Q: What is the target?

A: It is an AMP-binding enzyme C-terminal domain-containing protein from Paenibacillaceae, and the sequence may cover just one domain. The binder is a nanobody.

Q: The target's sequence is MGCFDQDGYLYLLDRNKDMIIVNGANVYCSEVEAALSKHPLIVEIAVIGTPLPVEGEEVTAVVVLAPGSKLTIGQLQAFVQDRIAPHKIPTRMEIVESLARTSVGKIDKAAIRRPFWAGRTRMIN

The starting nanobody is QVQLVESGGGLVQAGDSLRLSCAASGRTDRIIIMGWFRQAPGKERERVASIYLVIKYTDYADSVKGRFTISRDNAKRTLYLQMNTLKPEDTAVYYCAARENGQPYYWGQGTQVTVSS

The two are predicted to dock like this:
């Protein structure tokens, strides 16, 4: 578990929030982040678990890219496939302008994760 | 859009083998994961096997490991599930599934597999 997030009441329910369970195996987000941070086009990254409709969660890379650059999920996967075990490789990528941060400037994974776990009013398809 | 059409289901005896096929058509160039799911009466749909198309990785539910093999024919855009040593508890409707980055699964209509003892 990484120590890079502020312990607010929004985070009180899951002290393993920097760990994802994929097909019964633990995936530590910091390992995936370390591997992907070496990609020359990725400026910032947060790795989180996001829900699947039928089973558990998947590894999601939320990335800020270098200005004017493009990166597909397939290119991300090809880059990291020799650096981490296959079940840890992100199966979802979201490109954002910036990552949410806490009042002390740390990446706020709770805030980043929240829209993906939102209730039924946002669930379509 | 992506369309998935399953075939190969049927009634077989315990211990028999079956091979399911799933033909994919439409805009399939963005698909990164395909898989087989199944749903028995009164139960929730469960994952059986997955194949990751870019990274060439396969994964299986514990209940089918060693008996089922997922594979894909890239030229035909067809996904297969080879099911060996079938058991009555494998009885279910089997669904082909595929997804793009960040999207819900596309689903086929399903093919019935019934394994009698």
């Amino acid at each position: 578990m990484g120590c890079f997030d502020q312990d607010g009441y929004l985070y009180l329910l899951d002290r393993n929030k920097d760990m994802i369970i994929v097909n019964g195996a633990n995936v530590y987000c910091s390992e995936v982040e370390a591997a992907l941070s070496k990609h020359p086009l990725i400026v910032e990254i947060a790795v989180i678990g996001t829900p699947l409709p039928v089973e558990g969660e998947e590894v999601t890379a939320v990335v800020v890219l270098a200005p004017g650059s493009k990166l597909t999920i397939g290119q991300l996967q090809a880059f990291v496939q020799d650096r981490i075990a296959p079940h840890k490789i992100p199966t979802r990528m979201e490109i954002v302008e910036s990552l949410a941060r806490t009042s002390v400037g740390k990446i706020d994974k709770a805030a980043i994760r929240r829209p993906f776990w939102a209730g039924r009013t946002r669930m379509i398809n | 859009q992506v369309q998935l059409v399953e075939s190969g289901g049927g009634l077989v005896q315990a211990g028999d083998s079956l091979r399911l096929s799933c033909a994919a058509s439409g805009r399939t160039d963005r698909i990164i994961i395909m898989g087989w799911f199944r749903q028995a009466p009164g139960k929730e749909r469960e994952r059986v096997a997955s194949i990751y198309l870019v990274i060439k990785y396969t994964d299986y539910a514990d209940s089918v490991k060693g008996r089922f093999t997922i594979s894909r024919d890239n030229a035909k855009r067809t996904l297969y599930l080879q099911m060996n040593t079938l058991k009555p508890e494998d009885t279910a409707v089997y669904y082909c599934a595929a997804r793009e980055n960040g999207q819900p699964y596309y689903w086929g209509q399903g093919t019935q597999v019934t394994v009698s003892s």

Where do they meet?

A: The target site spans helix residues I73, G74, Q77, A78, Q81, P86 and H87, strand residues E58, R92 and M93, and loop residues N23, L52 to E55, I89 and T91. Numbering runs sequentially along each chain, with no antibody scheme. Every structure and every change in binding here is computed, not measured.

Q: Each design mutates the binder and is compared with the template, the best design so far. What does I32->T do? This CDR1 isoleucine rests against target I73.

A: The design ranks lower and finds no reliable placement on the target. A smaller, polar side chain probably makes a poor partner for hydrophobic I73.

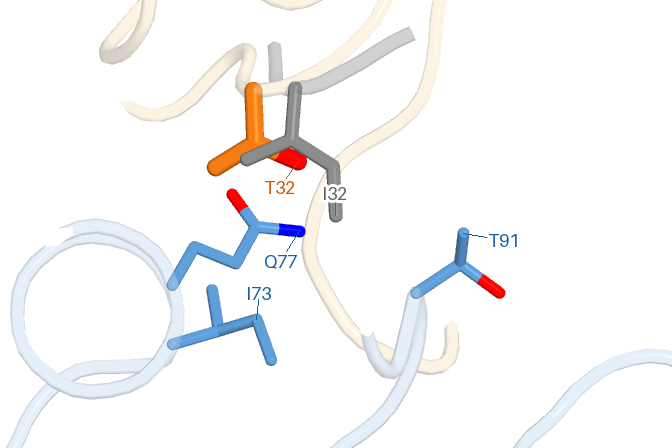
I32->T near target I73, Q77 and T91, with the old side chain gray, the new one orange and target residues blue. Only one of the repeated predictions is pictured each time, with dashes for its possible hydrogen bonds; the discussion ignores those that don't recur across predictions.

Q: What about G102->Y in CDR3, where the glycine grazes target R92 and E94?

A: Predicted affinity falls sharply, and the binding geometry becomes uncertain. There may be no room for a ring, or the loop may need glycine's flexibility.

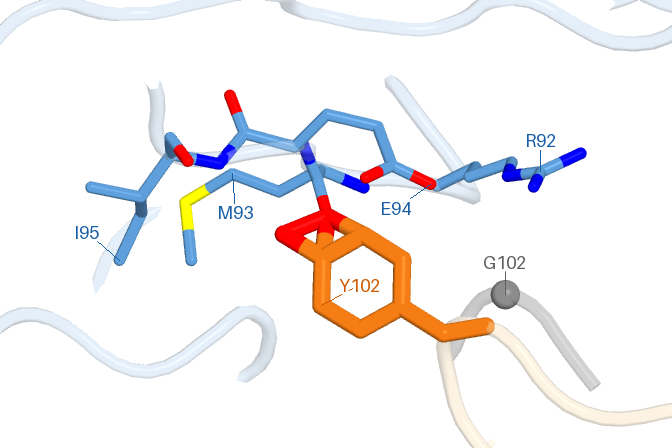
G102->Y beside target R92, M93, E94 and I95.

Q: And I32->W, at the contact with target I73?

A: It is a much poorer predicted binder, with no dependable docking. Tryptophan is hydrophobic but probably too bulky, so shape seems to matter here too.

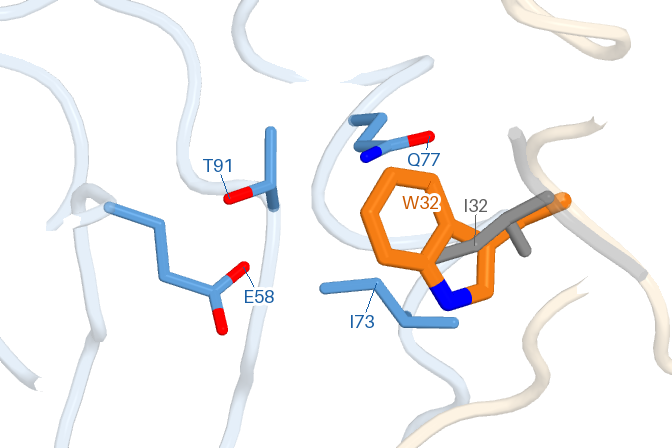
I32->W with target E58, I73, Q77 and T91.

Q: R30->S changes a CDR1 residue that has no lasting contact with the target. What happens?

A: The design is predicted to bind far better and becomes the template. S30 makes no lasting contact either. Elsewhere, binder F37 now meets target E55, binder R99 meets target L52, and binder Y105 trades target P53 for a hydrogen bond to E55. The effect looks indirect, perhaps through how CDR1 settles.

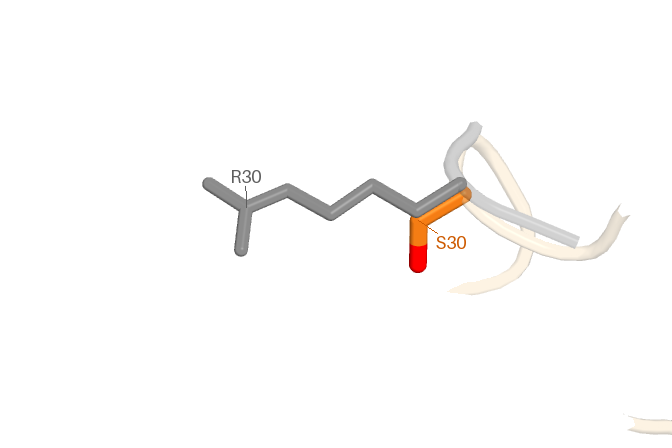
R30->S, with no target residue close enough to draw.

Q: How does I55->V with Y105->W fare? In CDR2, I55 touches target Q77, Q81 and I89; in CDR3, Y105 lies against target E55 and hydrogen-bonds to it.

A: This pair ranks far lower, without a trustworthy model of the complex. Valine shortens the reach toward the target, and tryptophan removes the hydroxyl available to E55. Either could be responsible.

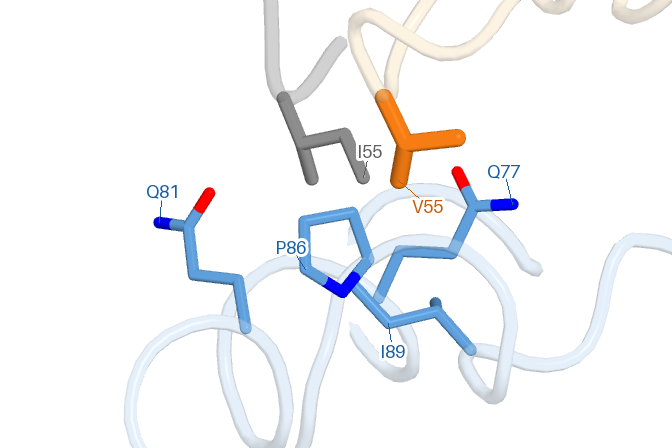
I55->V near target Q77, Q81, P86 and I89.

Q: What of Y52->W in CDR2, where the tyrosine sits against target T91?

A: Predicted affinity rises, and the mutation joins the template. W52 keeps T91 and also reaches target Q77 and I89. The broader ring probably covers surface that tyrosine leaves open.

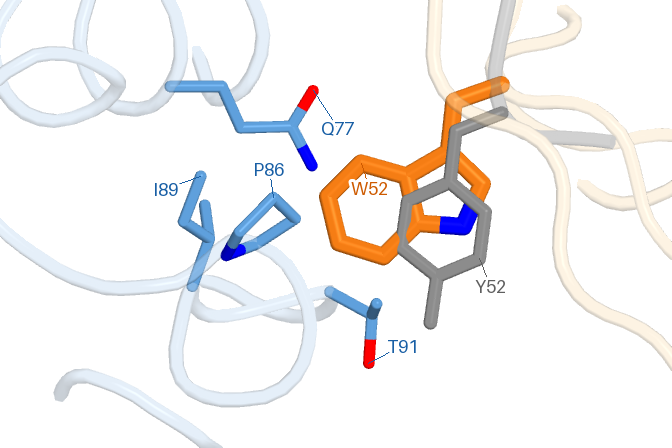
Y52->W with target Q77, P86, I89 and T91.

Q: Y57 in CDR2 leans on target P86. What does Y57->D do?

A: The design is predicted to bind much more weakly, and its position on the target is unresolved. Aromatic rings stack well on proline, and a short, charged aspartate likely cannot replace that surface.

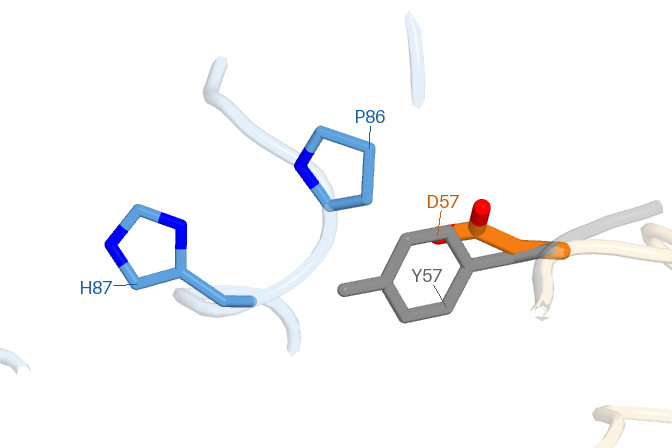
Y57->D laid onto the earlier design's pose, beside target P86 and H87.

Q: Consider K56->G with Y105->R. K56 in CDR2 has no persistent target contact, while Y105 now touches target L52 and hydrogen-bonds to E55.

A: This is a better predicted binder, and both mutations enter the template. R105 keeps L52, forms a salt bridge with E55 and hydrogen-bonds to the backbone of target P53. G56 still has no persistent contact, though neighbouring I55 gains target A78. Arginine seems well matched to this acidic loop, but the glycine may contribute too.

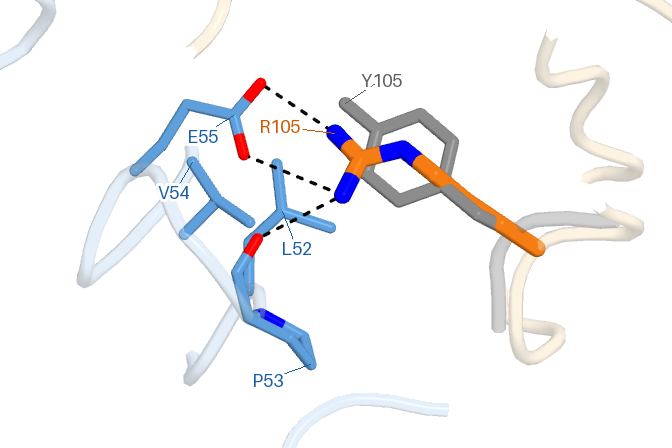
Y105->R with target L52, P53, V54 and E55.

Q: The binder's own V54, in CDR2, sits against target G74. How about V54->E?

A: It ranks far lower. E54 still touches G74, but binder R105 loses target L52 and its hydrogen bond to P53. A charge against the bare helix surface at a glycine is probably costly and may shift the whole binder.

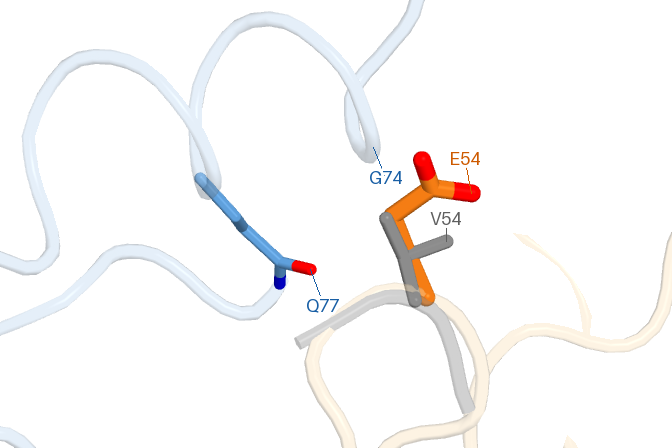
Binder V54->E near target G74 and Q77.

Q: What comes of I32->L with G102->W? I32 contacts target I73, and G102 just brushes target R92.

A: Predicted affinity drops steeply, and no convincing arrangement emerges. Since tyrosine at 102 also ranks far lower, the large ring is a plausible cause. Leucine's own effect cannot be separated out.

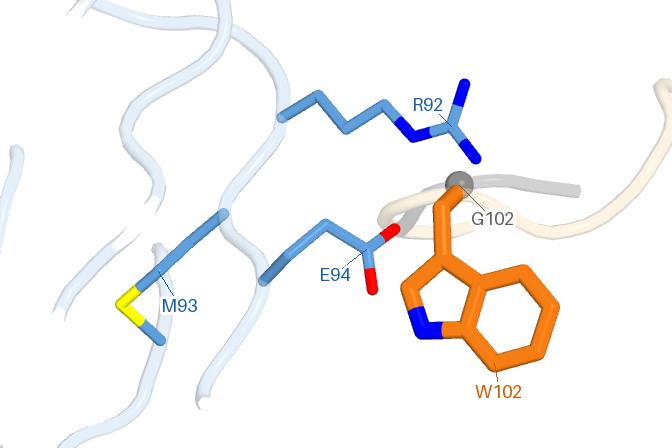
G102->W beside target R92, M93 and E94.

Q: And R105->K? The arginine engages target L52, the P53 backbone and E55.

A: The design is predicted to bind far worse. K105 holds no stable contact, and binder R47 loses its hydrogen bond to target N23. Positive charge alone appears insufficient; arginine's flat, branched tip can probably bridge partners that lysine's single amine cannot.

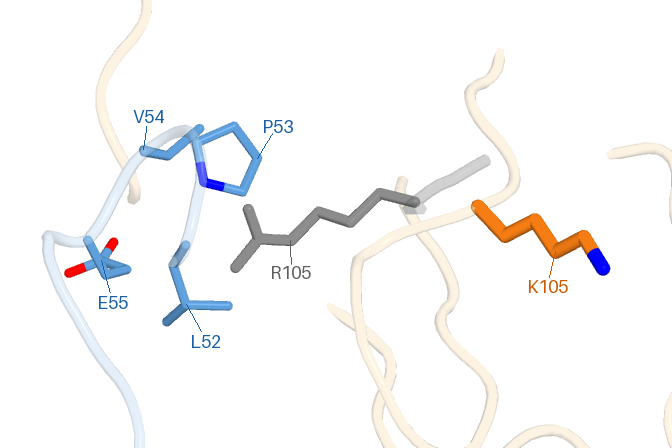
R105->K with target L52, P53, V54 and E55.

Q: What does Y57->F do at the contact with target P86?

A: It ranks about the same, so the template keeps tyrosine. F57 still rests on P86, suggesting that the ring does the work and the hydroxyl adds little.

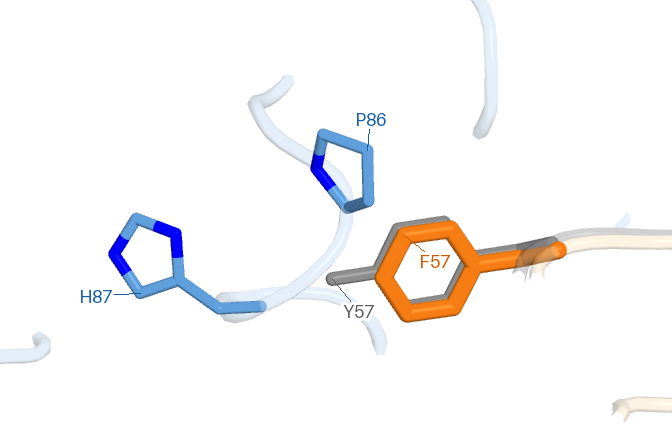
Y57->F beside target P86 and H87.

Q: How about Y57->H with N101->R? Y57 meets target P86, while N101 in CDR3 touches target I73 and hydrogen-bonds to the M93 backbone.

A: The pair gives a much poorer predicted binder whose placement is unclear. Histidine offers proline a smaller, more polar ring, and arginine may be too long for that backbone bond. This design cannot tell the two effects apart.

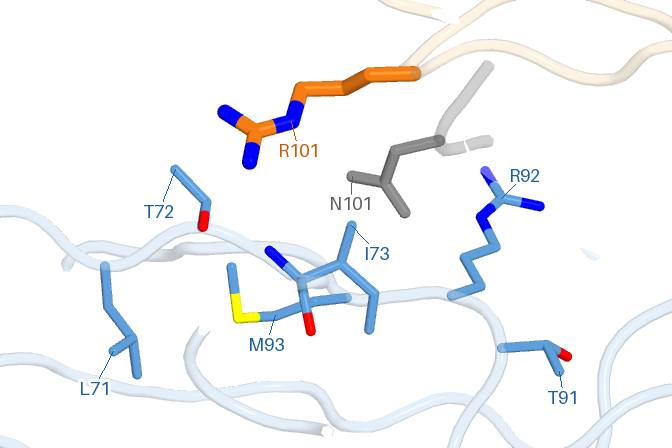
N101->R laid onto the earlier design's pose, with target L71, T72, I73, T91, R92 and M93.

Q: What happens with Y57->L, again opposite target P86?

A: Predicted affinity falls a long way, with no well-defined complex. Leucine is hydrophobic but lacks the flat face shared by tyrosine and phenylalanine, which is probably what P86 needs.

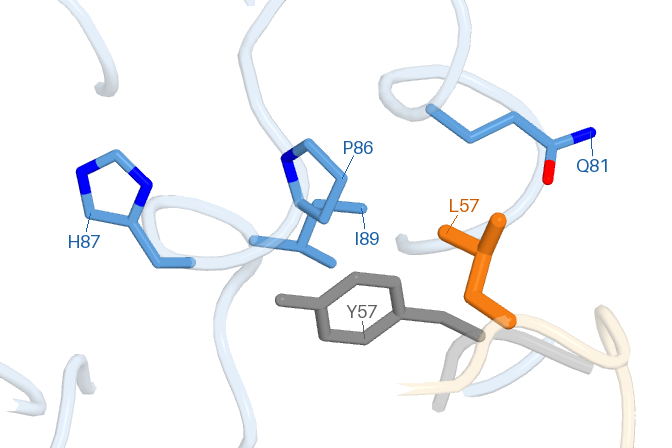
Y57->L with target Q81, P86, H87 and I89.

Q: D59 in CDR2 hydrogen-bonds to target N23. What about D59->T?

A: Predicted binding is essentially unchanged, and the template keeps D59. T59 only skims N23, while binder W52 loses target Q77 and binder I55 loses target A78. The hydrogen bond seems dispensable, and the contacts do not explain why these losses cost so little.

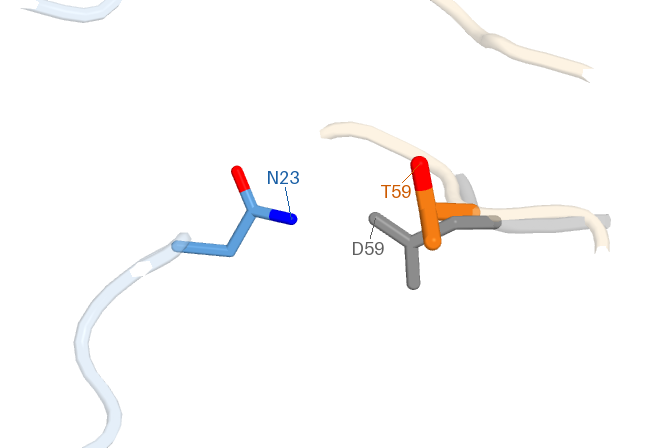
D59->T beside target N23.

Q: And N101->R alone, replacing the residue that meets target I73 and the M93 backbone?

A: The design is predicted to bind much more weakly and cannot be placed with confidence. A compact amide likely fits where a long side chain does not, and nearby target R92 may repel the charge. This mutation could account for the earlier paired result, leaving histidine at 57 unjudged.

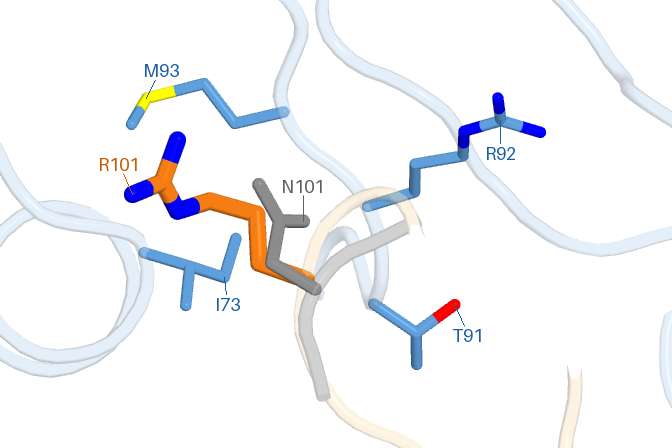
N101->R with target I73, T91, R92 and M93.

Q: What of I32->V with N101->Y? Both original residues touch target I73, and N101 also bonds to the M93 backbone.

A: It ranks far lower, again without a settled binding mode. Valine may loosen the fit against I73, and tyrosine may crowd the strand, but neither is tested alone.

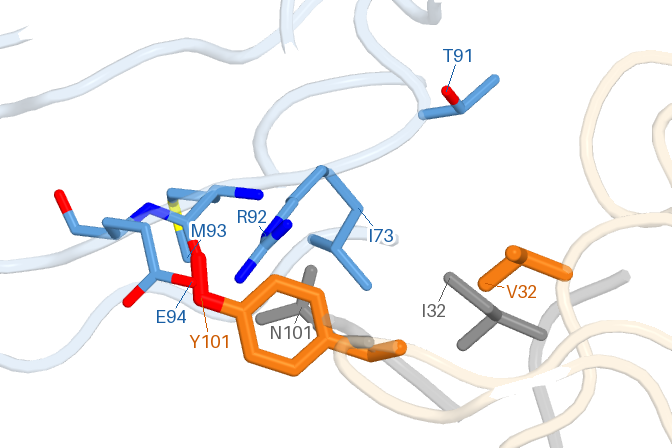
N101->Y and I32->V near target I73, T91, R92, M93 and E94.

Q: How does W52->Y with R99->K fare? W52 covers target Q77, I89 and T91, and R99 in CDR3 touches target L52 and forms a salt bridge with E58.

A: Predicted affinity holds about level, and the template stays. Y52 keeps I89 and T91 but gives up Q77. K99 retains both of arginine's partners and adds a hydrogen bond to the T91 backbone. That bond may offset the smaller ring, though the pair leaves this unproven.

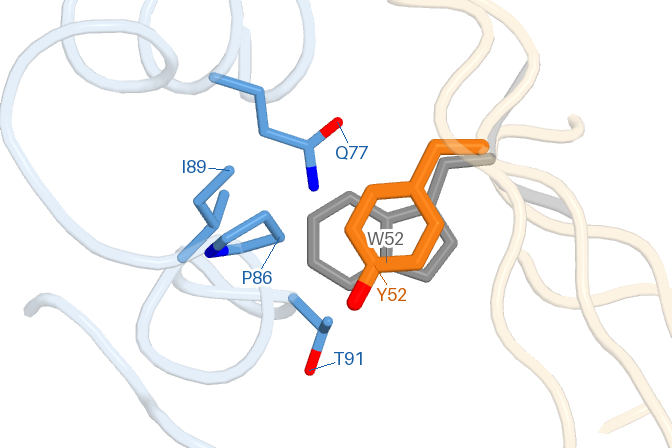
W52->Y with target Q77, P86, I89 and T91.

Q: Which design is best overall?

A: The one carrying R30->S, Y52->W, K56->G and Y105->R. It is predicted to bind far better than the start, with a confidently modelled interface.

Its sequence is QVQLVESGGGLVQAGDSLRLSCAASGRTDSIIIMGWFRQAPGKERERVASIWLVIGYTDYADSVKGRFTISRDNAKRTLYLQMNTLKPEDTAVYYCAARENGQPRYWGQGTQVTVSS

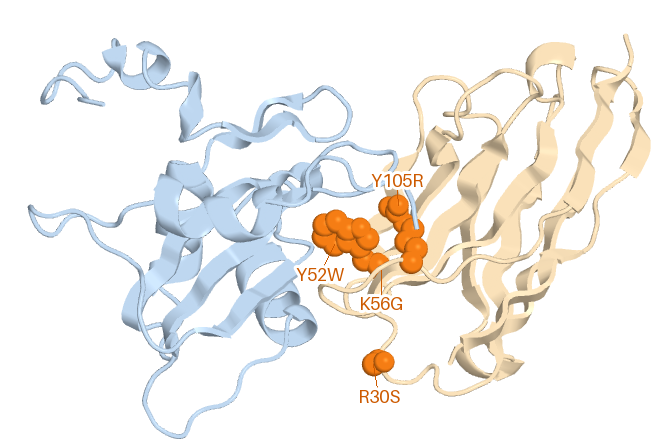
The final complex, with the target pale blue, the binder pale orange and side chains that differ from the start as orange spheres.

Q: What does this target want from a binder?

A: The predictions favor closely fitted nonpolar contacts along the helices: binder I32 against target I73, binder V54 against G74, and binder I55 against Q77, A78 and Q81, although I55 is never varied alone. They favor tryptophan at binder 52 to span target Q77, I89 and T91, and tyrosine or phenylalanine at 57 over target P86.

In CDR3, they favor arginine at 105 for target E55 and the P53 backbone, a positive residue at 99 for target E58, a compact asparagine at 101 for the M93 backbone, and glycine at 102. Away from the contacts, serine is preferred to arginine at 30, while 59 accepts aspartate or threonine.

On the binder, the predictions argue against threonine or tryptophan at 32, glutamate at 54, aspartate or leucine at 57, arginine at 101, large rings at 102 and lysine at 105.